Antibody Fv designs against a bacterial polyketide cyclase

The target is a bacterial polyketide cyclase: MAPHRSSTLAVTIDRPWQEVYDFAAEPANMVQWAAGLGNGFDGTGLEWIARDPGGNPIRITFTARNPFGVLDHDVHVDGRVVHVALRVMPNGDGAEVTFLLLQENGMTEEEYQRDAAAVRKDLETLKALLEKAA

The starting Fv, with VH and VL each numbered sequentially: VH: EVQLLESGGGLVQPGGSLRLSCAASGLTLSEYAMTWVRQAPGKGLEWVSGIMGYGGYTYYADSVKGRFTISRDNSKNTLYLQMNSLRAEDTAVYYCAKLDWQKHSFDYWGQGTLVTVSS VL: DIQMTQSPSSLSASVGDRVTITCRSSQGIKNLLAWYQQKPEKAPQSLIYAVSKLESGVPSRFSGSGSGTDFTLTISNLQPEDFATYYCQQLLLIFATFGGGTKVEIK

This is the structural model for those sequences.
């Protein structure tokens, strides 16, 4: 299978990268910055349930805490698994947060652009939240 | 059983300094976000300062930034608030409280220690 | 900064009454709103979290509702132990903002 089209979406946060990682690595905190969790988000440890607008459960499996800045998680939707590649890395005295968006098979251009816009908004919310702490 | 016990309150003159302590038992402070919340006599609750569990990052209300320093000693399982350049408006009961990230609220509180800033 | 406006500042009620306390934020907040009960000379105690979820051991006569900027705590069938001061609270990162409080007094 040929590689999918991809977009690397990123935000620079003027806070220490370990602070950014430590906040984002706690799944309970995602409701503060990830807009898609507004219909409910509950779980323990690494296994969580979100709800789509119709109330249907979406299972999310998180990566354990690690020293490498990995926030990857798997979203189980419509009988398939979508891997989210989300990373935090040092950028000088601050942090770079990156999200790799893939246009997987069957994703329309409209869906791809909608997802890209939603990810950008979530990353901007995370940036705004953490930079207000300064 | 989780318990938080504040101490170190007292009478102090304006411009003076005081250090509050919060001794914890039944939990390991370094695993949790911990905060100080104060209540002036007859008034409401005011968030003052917080320290993250991971990384120990510290945060302050604008009214105390530059004058107060939150810290913890993990070997003593104790939270501190160093208060410098005290003003009359800092007069309050000071509570330490534990944040529950899942509930986004404070689930354990100490009983408070009174700080009075007066000439 | 987010302001939390709580009303009324005090109310008088009789045992058995239904009382309603409101909390309004200066801007939209997510469902990160909590309510606390504080009795005289005591620390606050968590009562409700996430707008409407009761803490363990809290009687079902307490209920919370609301969304966006407007939130409500309701006490049905007021009991003698419910005469206290109530505070709402929102959270942004680790920063909390409390409402001004509502003192519920016996009539």

Every structure and outcome here is a computed prediction, with no laboratory measurement behind it.

The first design carries VH Y57R/Y59L/H104S. VH Tyr57 lies against target Gln18 and Glu19, VH Tyr59 hydrogen-bonds to Glu19 and touches Ala133, and VH His104 meets Val31 and the Ala28 backbone. Does predicted binding survive intact? No, it weakens greatly. No reliable pose emerges, suggesting that at least one of these aromatic residues anchors the complex.

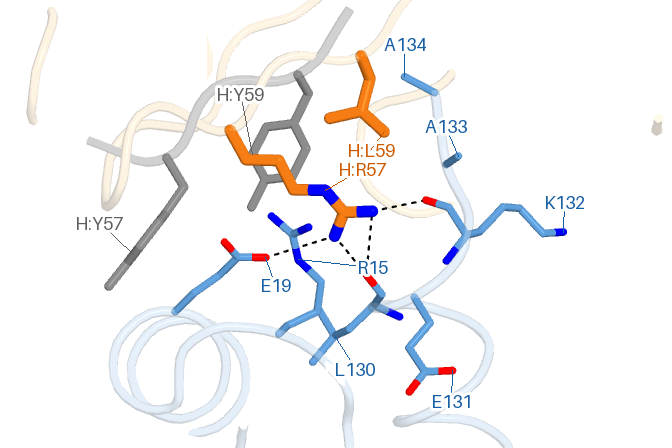
VH Y57R/Y59L, with old side chains gray, new ones orange, and target residues including Glu19 and Ala133 blue. Throughout, dashed lines are the polar contacts of just the one model drawn; a bond that most other predictions lack is treated as absent in the text.

VH Ala33 has no stable target contact, while VH Tyr54 rests on target Asp22 and Arg65. Would the Fv be expected to bind better or worse after VH A33P/Y54R? Better, and this design becomes the incumbent. Pro33 also lacks contacts, Arg54 keeps the same neighbours, and VH Tyr57 reaches target Pro16. The contacts leave the gain unexplained, especially as Arg54 brings positive charge close to target Arg65.

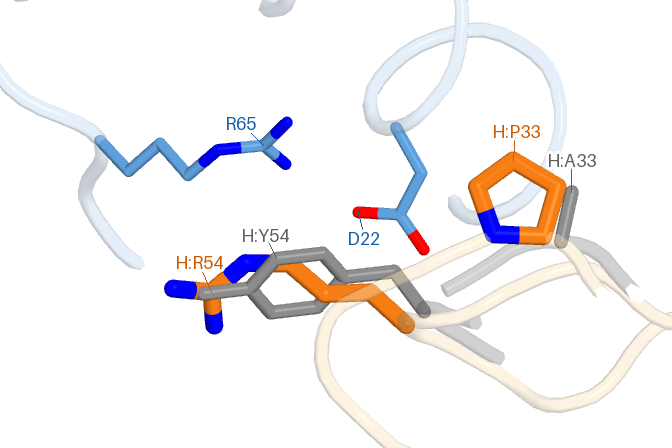
VH A33P/Y54R with target Asp22 and Arg65.

VL Leu92 touches target Leu129. Does VL L92E make the modelled association less stable? No, it becomes more stable, and the edit is kept. Glu92 retains Leu129 and adds a salt bridge to target Lys132, while VL Leu93 gains target Leu130. Pairing an acid with the lysine probably accounts for the improvement.

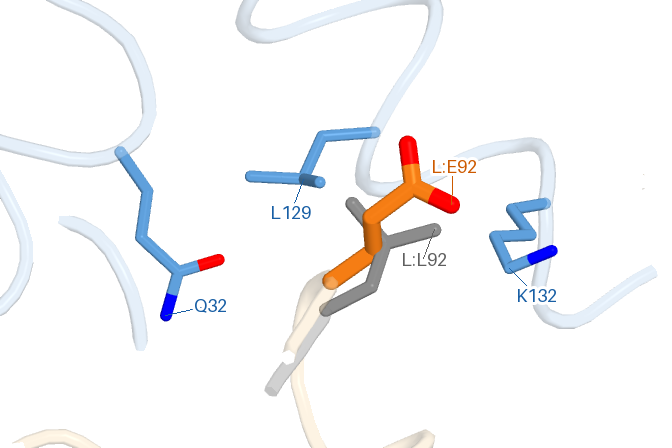
VL L92E with target Gln32, Leu129 and Lys132.

VH R54N/Y59P comes with VL F95I. Arg54 adjoins target Arg65, Tyr59 engages target Glu19 and Ala133, and Phe95 covers target Lys132 and Ala133. Is this design predicted to improve on the incumbent? No, it is a large step backward, with no dependable pose. Proline cannot supply tyrosine's hydrogen bond and may distort the backbone, though any of the edits could contribute.

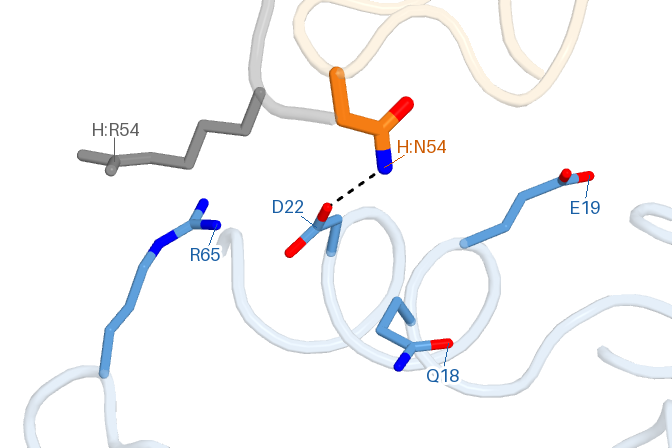
VH R54N with target Gln18, Glu19, Asp22 and Arg65.

VL Asn31 has no lasting contact, whereas VL Leu93 nestles among target Phe23, Leu129 and Leu130, its backbone hydrogen-bonded to Gln32. What does VL N31L/L93Y do to complex formation? It is predicted to be about unaffected, so the incumbent stays. Leu31 grazes target Gly38. Tyr93 keeps leucine's contacts and hydrogen-bonds to target Glu19, while VH Tyr57 loses its bond to that residue's backbone. Gains and losses may cancel.

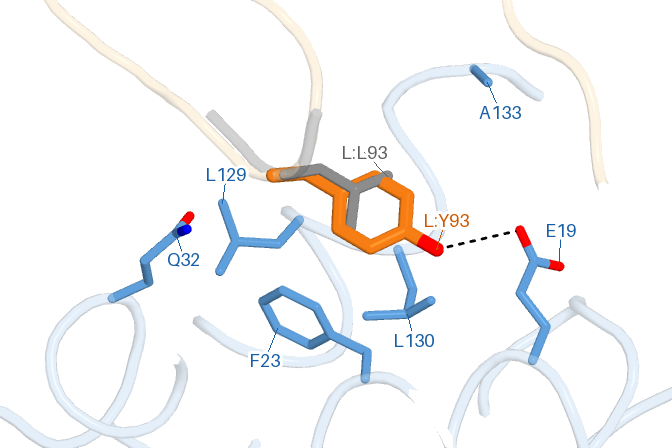
VL L93Y with target Glu19, Phe23, Leu129 and Leu130.

VH W101Q is paired with VL E92D. Trp101 lies on target Phe23, Glu26 and Asn29, and Glu92 bridges to target Lys132. Does computed binding survive intact? Yes, at about the same level, and neither edit is kept. Gln101 only brushes the target, Asp92 preserves the salt bridge, and VH Tyr57 gains hydrogen bonds to target Asp22 and the Gln18 backbone. Either acid seems to serve, and the tryptophan appears replaceable.

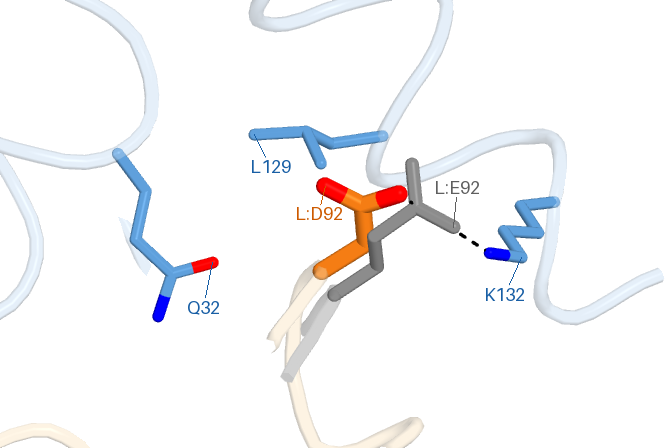
VL E92D with target Gln32, Leu129 and Lys132.

VH Met52 skims target Phe23, and VH Arg54 leans on target Arg65. Would predicted binding be better or worse after VH M52A/R54Q? Worse. Ala52 loses touch, Gln54 lies against target Asp22, and VH Trp101 also leaves Phe23. Thinner hydrophobic cover there may be the cost, but it cannot be separated from losing the arginine.

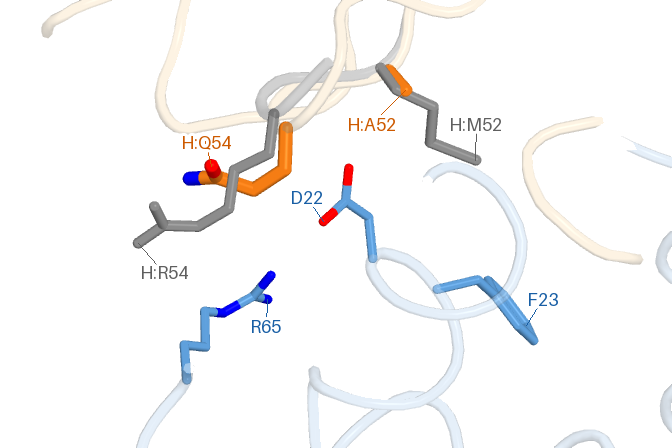
VH M52A/R54Q with target Asp22, Phe23 and Arg65.

VL Leu32 touches target Val31, VL Leu93 fills the hydrophobic patch around target Phe23, and VL Phe95 covers target Lys132 and Ala133. Does VL L32M/L93Y/F95S make the association less stable? Yes, far less in the prediction, and the pose shifts. Met32 meets target Gln32, Tyr93 gives up target Leu129, and Ser95 holds no contact. Since Tyr93 is tolerated in an earlier design, suspicion falls on the missing phenyl ring, or on Met32.

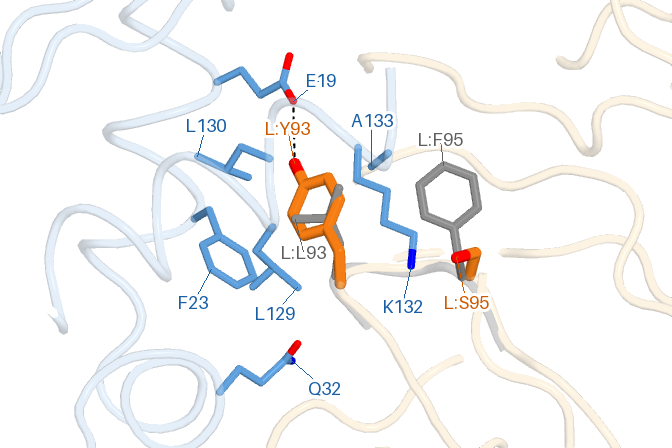
VL L93Y/F95S with target Phe23, Leu129, Lys132 and Ala133.

VH Y57W/W101Y comes with VL N31L. Tyr57 contacts target Gln18 and Glu19, Trp101 contacts target Phe23, Glu26 and Asn29, and Asn31 has no regular partner. Is this design predicted to improve on the incumbent? Yes, and all three edits carry forward. Trp57 spans target Pro16, Gln18, Glu19 and Asp22, hydrogen-bonding to Asp22. Tyr101 rests on target Glu26 and Ala28, and Leu31 grazes target Gly38. The broad indole, with its NH donor, is a plausible source of the gain, although no design isolates it.

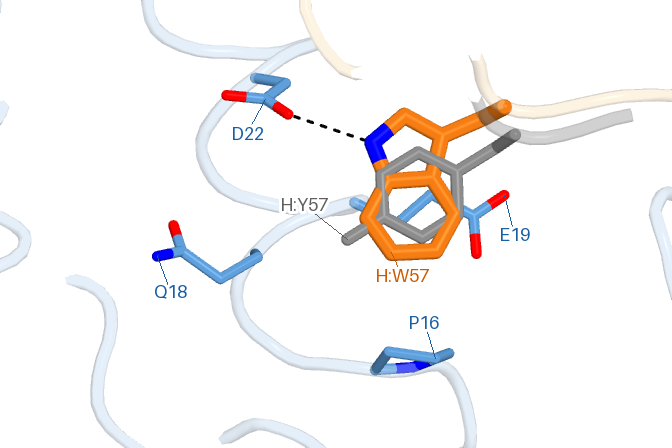
VH Y57W with target Pro16, Gln18, Glu19 and Asp22.

VH Y101S is combined with VL E92L/L93A. Tyr101 touches target Glu26 and Ala28, Glu92 now meets target Leu129 and Lys132 without a salt bridge, and Leu93 occupies the hydrophobic patch. What happens to complex formation? It is predicted to be strongly disfavoured. Ser101 scarcely reaches Ala28, Leu92 loses Lys132, and Ala93 keeps its backbone hydrogen bond but loses target Phe23 and Leu130. The combined loss of packing is the likely cause.

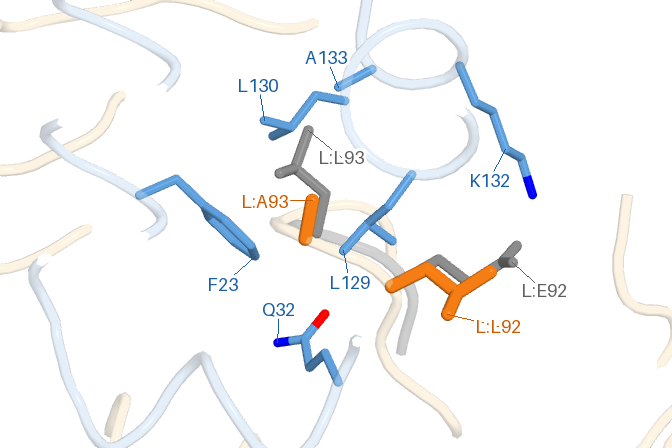
VL E92L/L93A with target Phe23, Leu129, Leu130 and Lys132.

VH Tyr59 hydrogen-bonds to target Glu19 and touches Ala133, while VL Glu92 lies along target Leu129 and Lys132. Does modelled binding survive VH Y59L with VL E92G? No, it weakens sharply, and the Fv cannot be placed reliably. Leucine lacks the hydroxyl and glycine has no side chain to pack, so both may hurt.

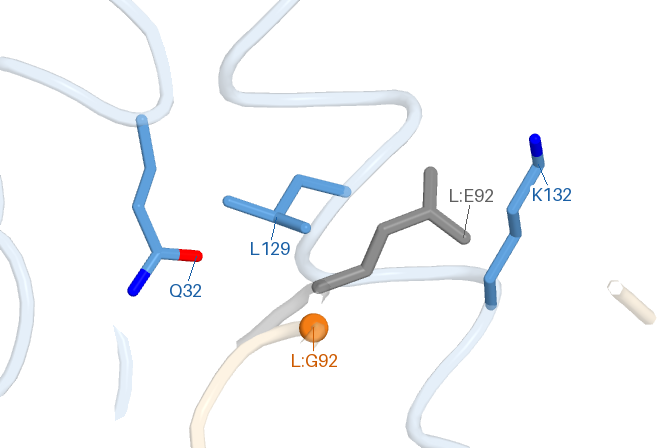
VL E92G with target Gln32, Leu129 and Lys132.

VH Y59S replaces that same partner of target Glu19, and VL L31T replaces a leucine that skims target Gly38. Would the Fv be expected to bind better or worse? Much worse. Thr31 still skims Gly38, but Ser59 loses Glu19, and VH Trp57 slips off target Pro16 and Gln18 and loses its bond to Asp22. Serine is probably too short to deliver its hydroxyl or support the neighbouring tryptophan.

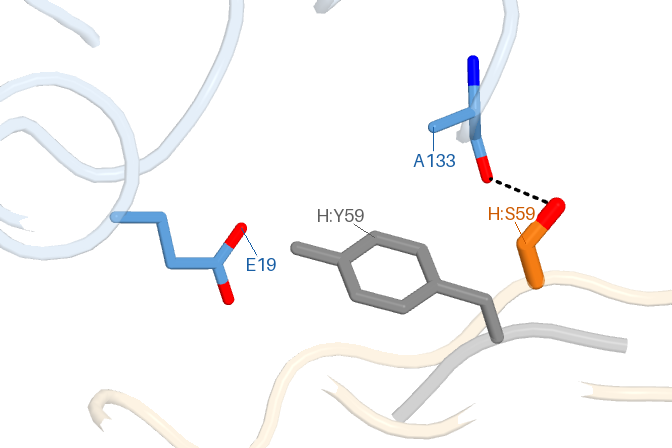
VH Y59S with target Glu19 and Ala133.

VL Glu55 makes no consistent target contact. Does VL E55Q make the association less stable? No, predicted stability is about the same, and the incumbent stands. Gln55 also stays clear of the target, which probably explains why the charge matters little.

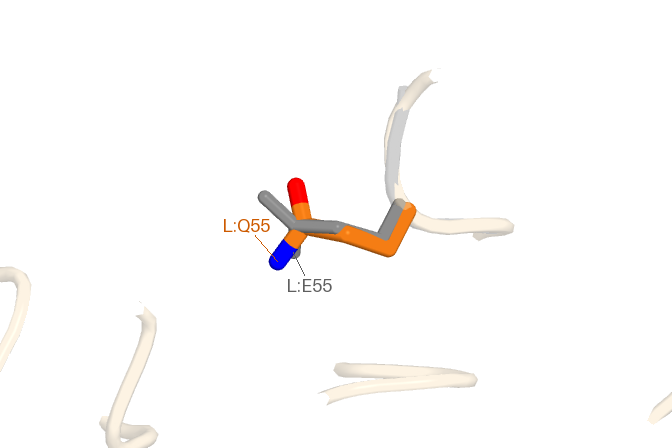
VL E55Q, with no target residue near enough to draw.

VL Leu93 sits against target Phe23, Leu129 and Leu130. Is VL L93K predicted to improve on the incumbent? No, it is a major setback, leaving no trustworthy pose. The likely penalty is burying a charged amine among nonpolar side chains.

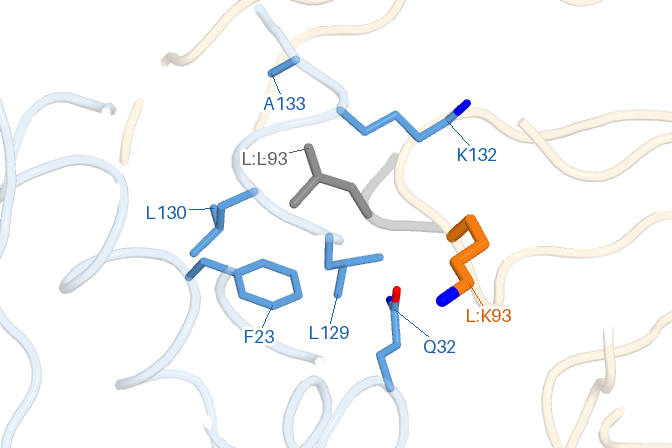
VL L93K laid onto the incumbent's pose, with target Phe23, Leu129 and Leu130.

VL Leu91 lightly touches target Gln32, and VL Leu93 holds the hydrophobic patch. What does VL L91V/L93R do to complex formation? It is predicted to be disfavoured. Val91 keeps the light contact. Arg93 stays on the patch and forms a salt bridge with target Glu19, but VH Tyr59 loses target Ala133, and VL Asp1 and Phe95 lose target Lys132. The new bridge apparently fails to repay burying a charge and disturbing these neighbours, though Val91 may share the blame.

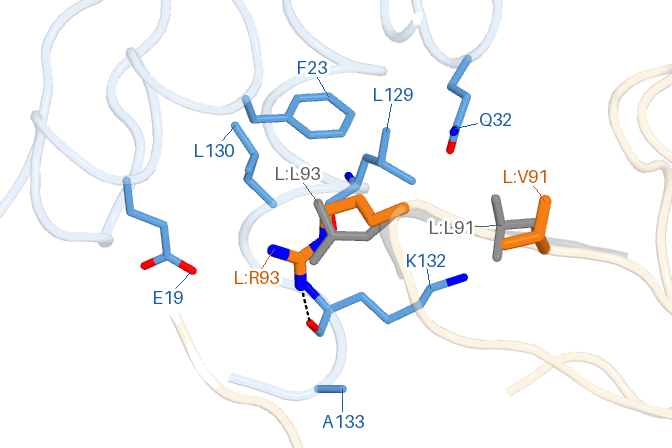
VL L91V/L93R with target Glu19, Phe23, Gln32 and Lys132.

VL Leu32 rests on target Val31. Does predicted binding survive VL L32V intact? Yes, it is roughly unchanged, and the incumbent remains. Val32 only brushes target Val31 and Gln32, while VL Leu31 settles on target Gly38 and VL Lys53 bridges to target Asp42. These gains may offset the looser fit.

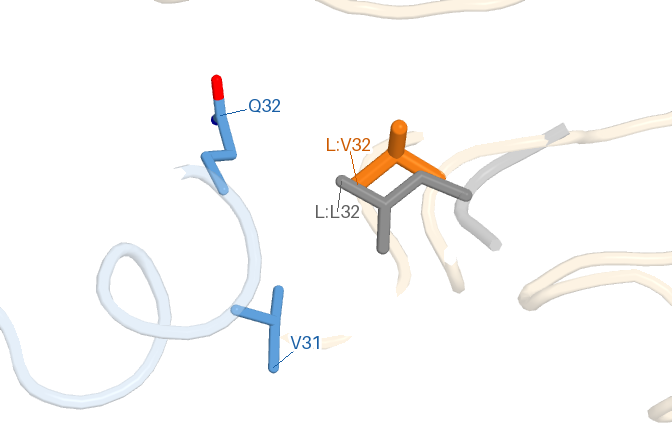
VL L32V with target Val31 and Gln32.

VL L93W enlarges the leucine that meets target Phe23, Leu129 and Leu130. Would computed binding be better or worse? Worse. Trp93 keeps those contacts and adds target Ala133, but VL Asp1 loses its salt bridge to target Lys132. The indole may be too bulky, although the contacts alone do not settle this.

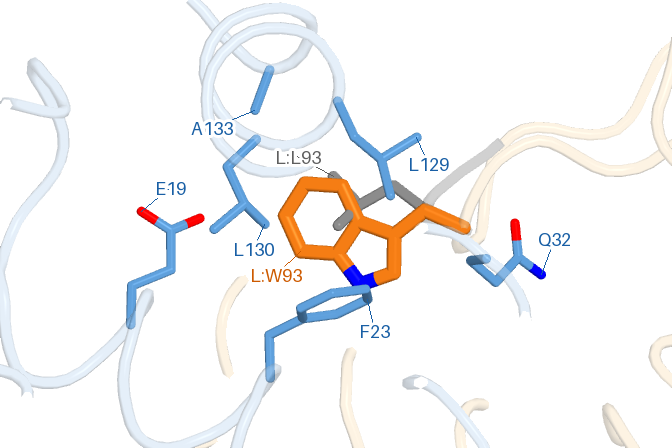
VL L93W with target Phe23, Leu129, Leu130 and Ala133.

The best design overall carries VH A33P/Y54R/Y57W/W101Y and VL N31L/L92E, and is predicted to bind far better than the starting Fv.

Its sequence: VH: EVQLLESGGGLVQPGGSLRLSCAASGLTLSEYPMTWVRQAPGKGLEWVSGIMGRGGWTYYADSVKGRFTISRDNSKNTLYLQMNSLRAEDTAVYYCAKLDYQKHSFDYWGQGTLVTVSS VL: DIQMTQSPSSLSASVGDRVTITCRSSQGIKLLLAWYQQKPEKAPQSLIYAVSKLESGVPSRFSGSGSGTDFTLTISNLQPEDFATYYCQQLELIFATFGGGTKVEIK

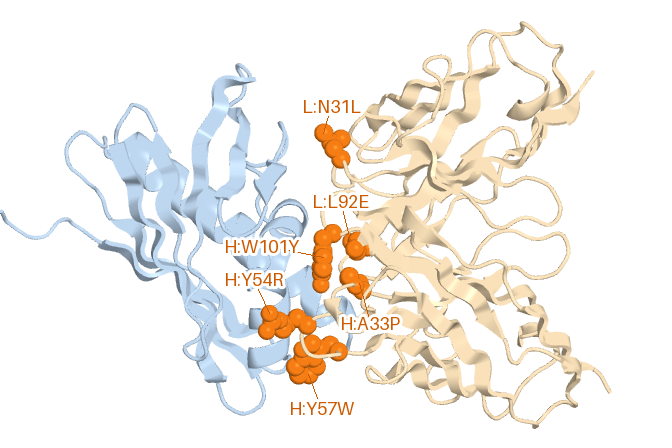
The final complex, with the target pale blue, the Fv pale orange and side chains that differ from the start as orange spheres.

The predictions favor an interface built on VL 93 and VH 59. Leucine suits VL 93, against target Phe23, Leu129 and Leu130. Tyrosine there can be tolerated, but designs with tryptophan, alanine or a positive charge fall behind. VH 59 appears to need tyrosine's length and hydroxyl to reach target Glu19: every design replacing it fares far worse, though each carries other edits too.

Around these, the predictions favor an acid at VL 92 near target Lys132, the only gain traced to a single edit. Combined edits also support tryptophan at VH 57 beside target Pro16 and Asp22, phenylalanine at VL 95 over target Lys132 and Ala133, and keeping VH Met52 and Arg54. VH 101 and VL 31, 32 and 55 allow some variation. Above all, the predictions argue against shrinking the central side chains or putting positive charge into the hydrophobic patch, even when it offers a new salt bridge.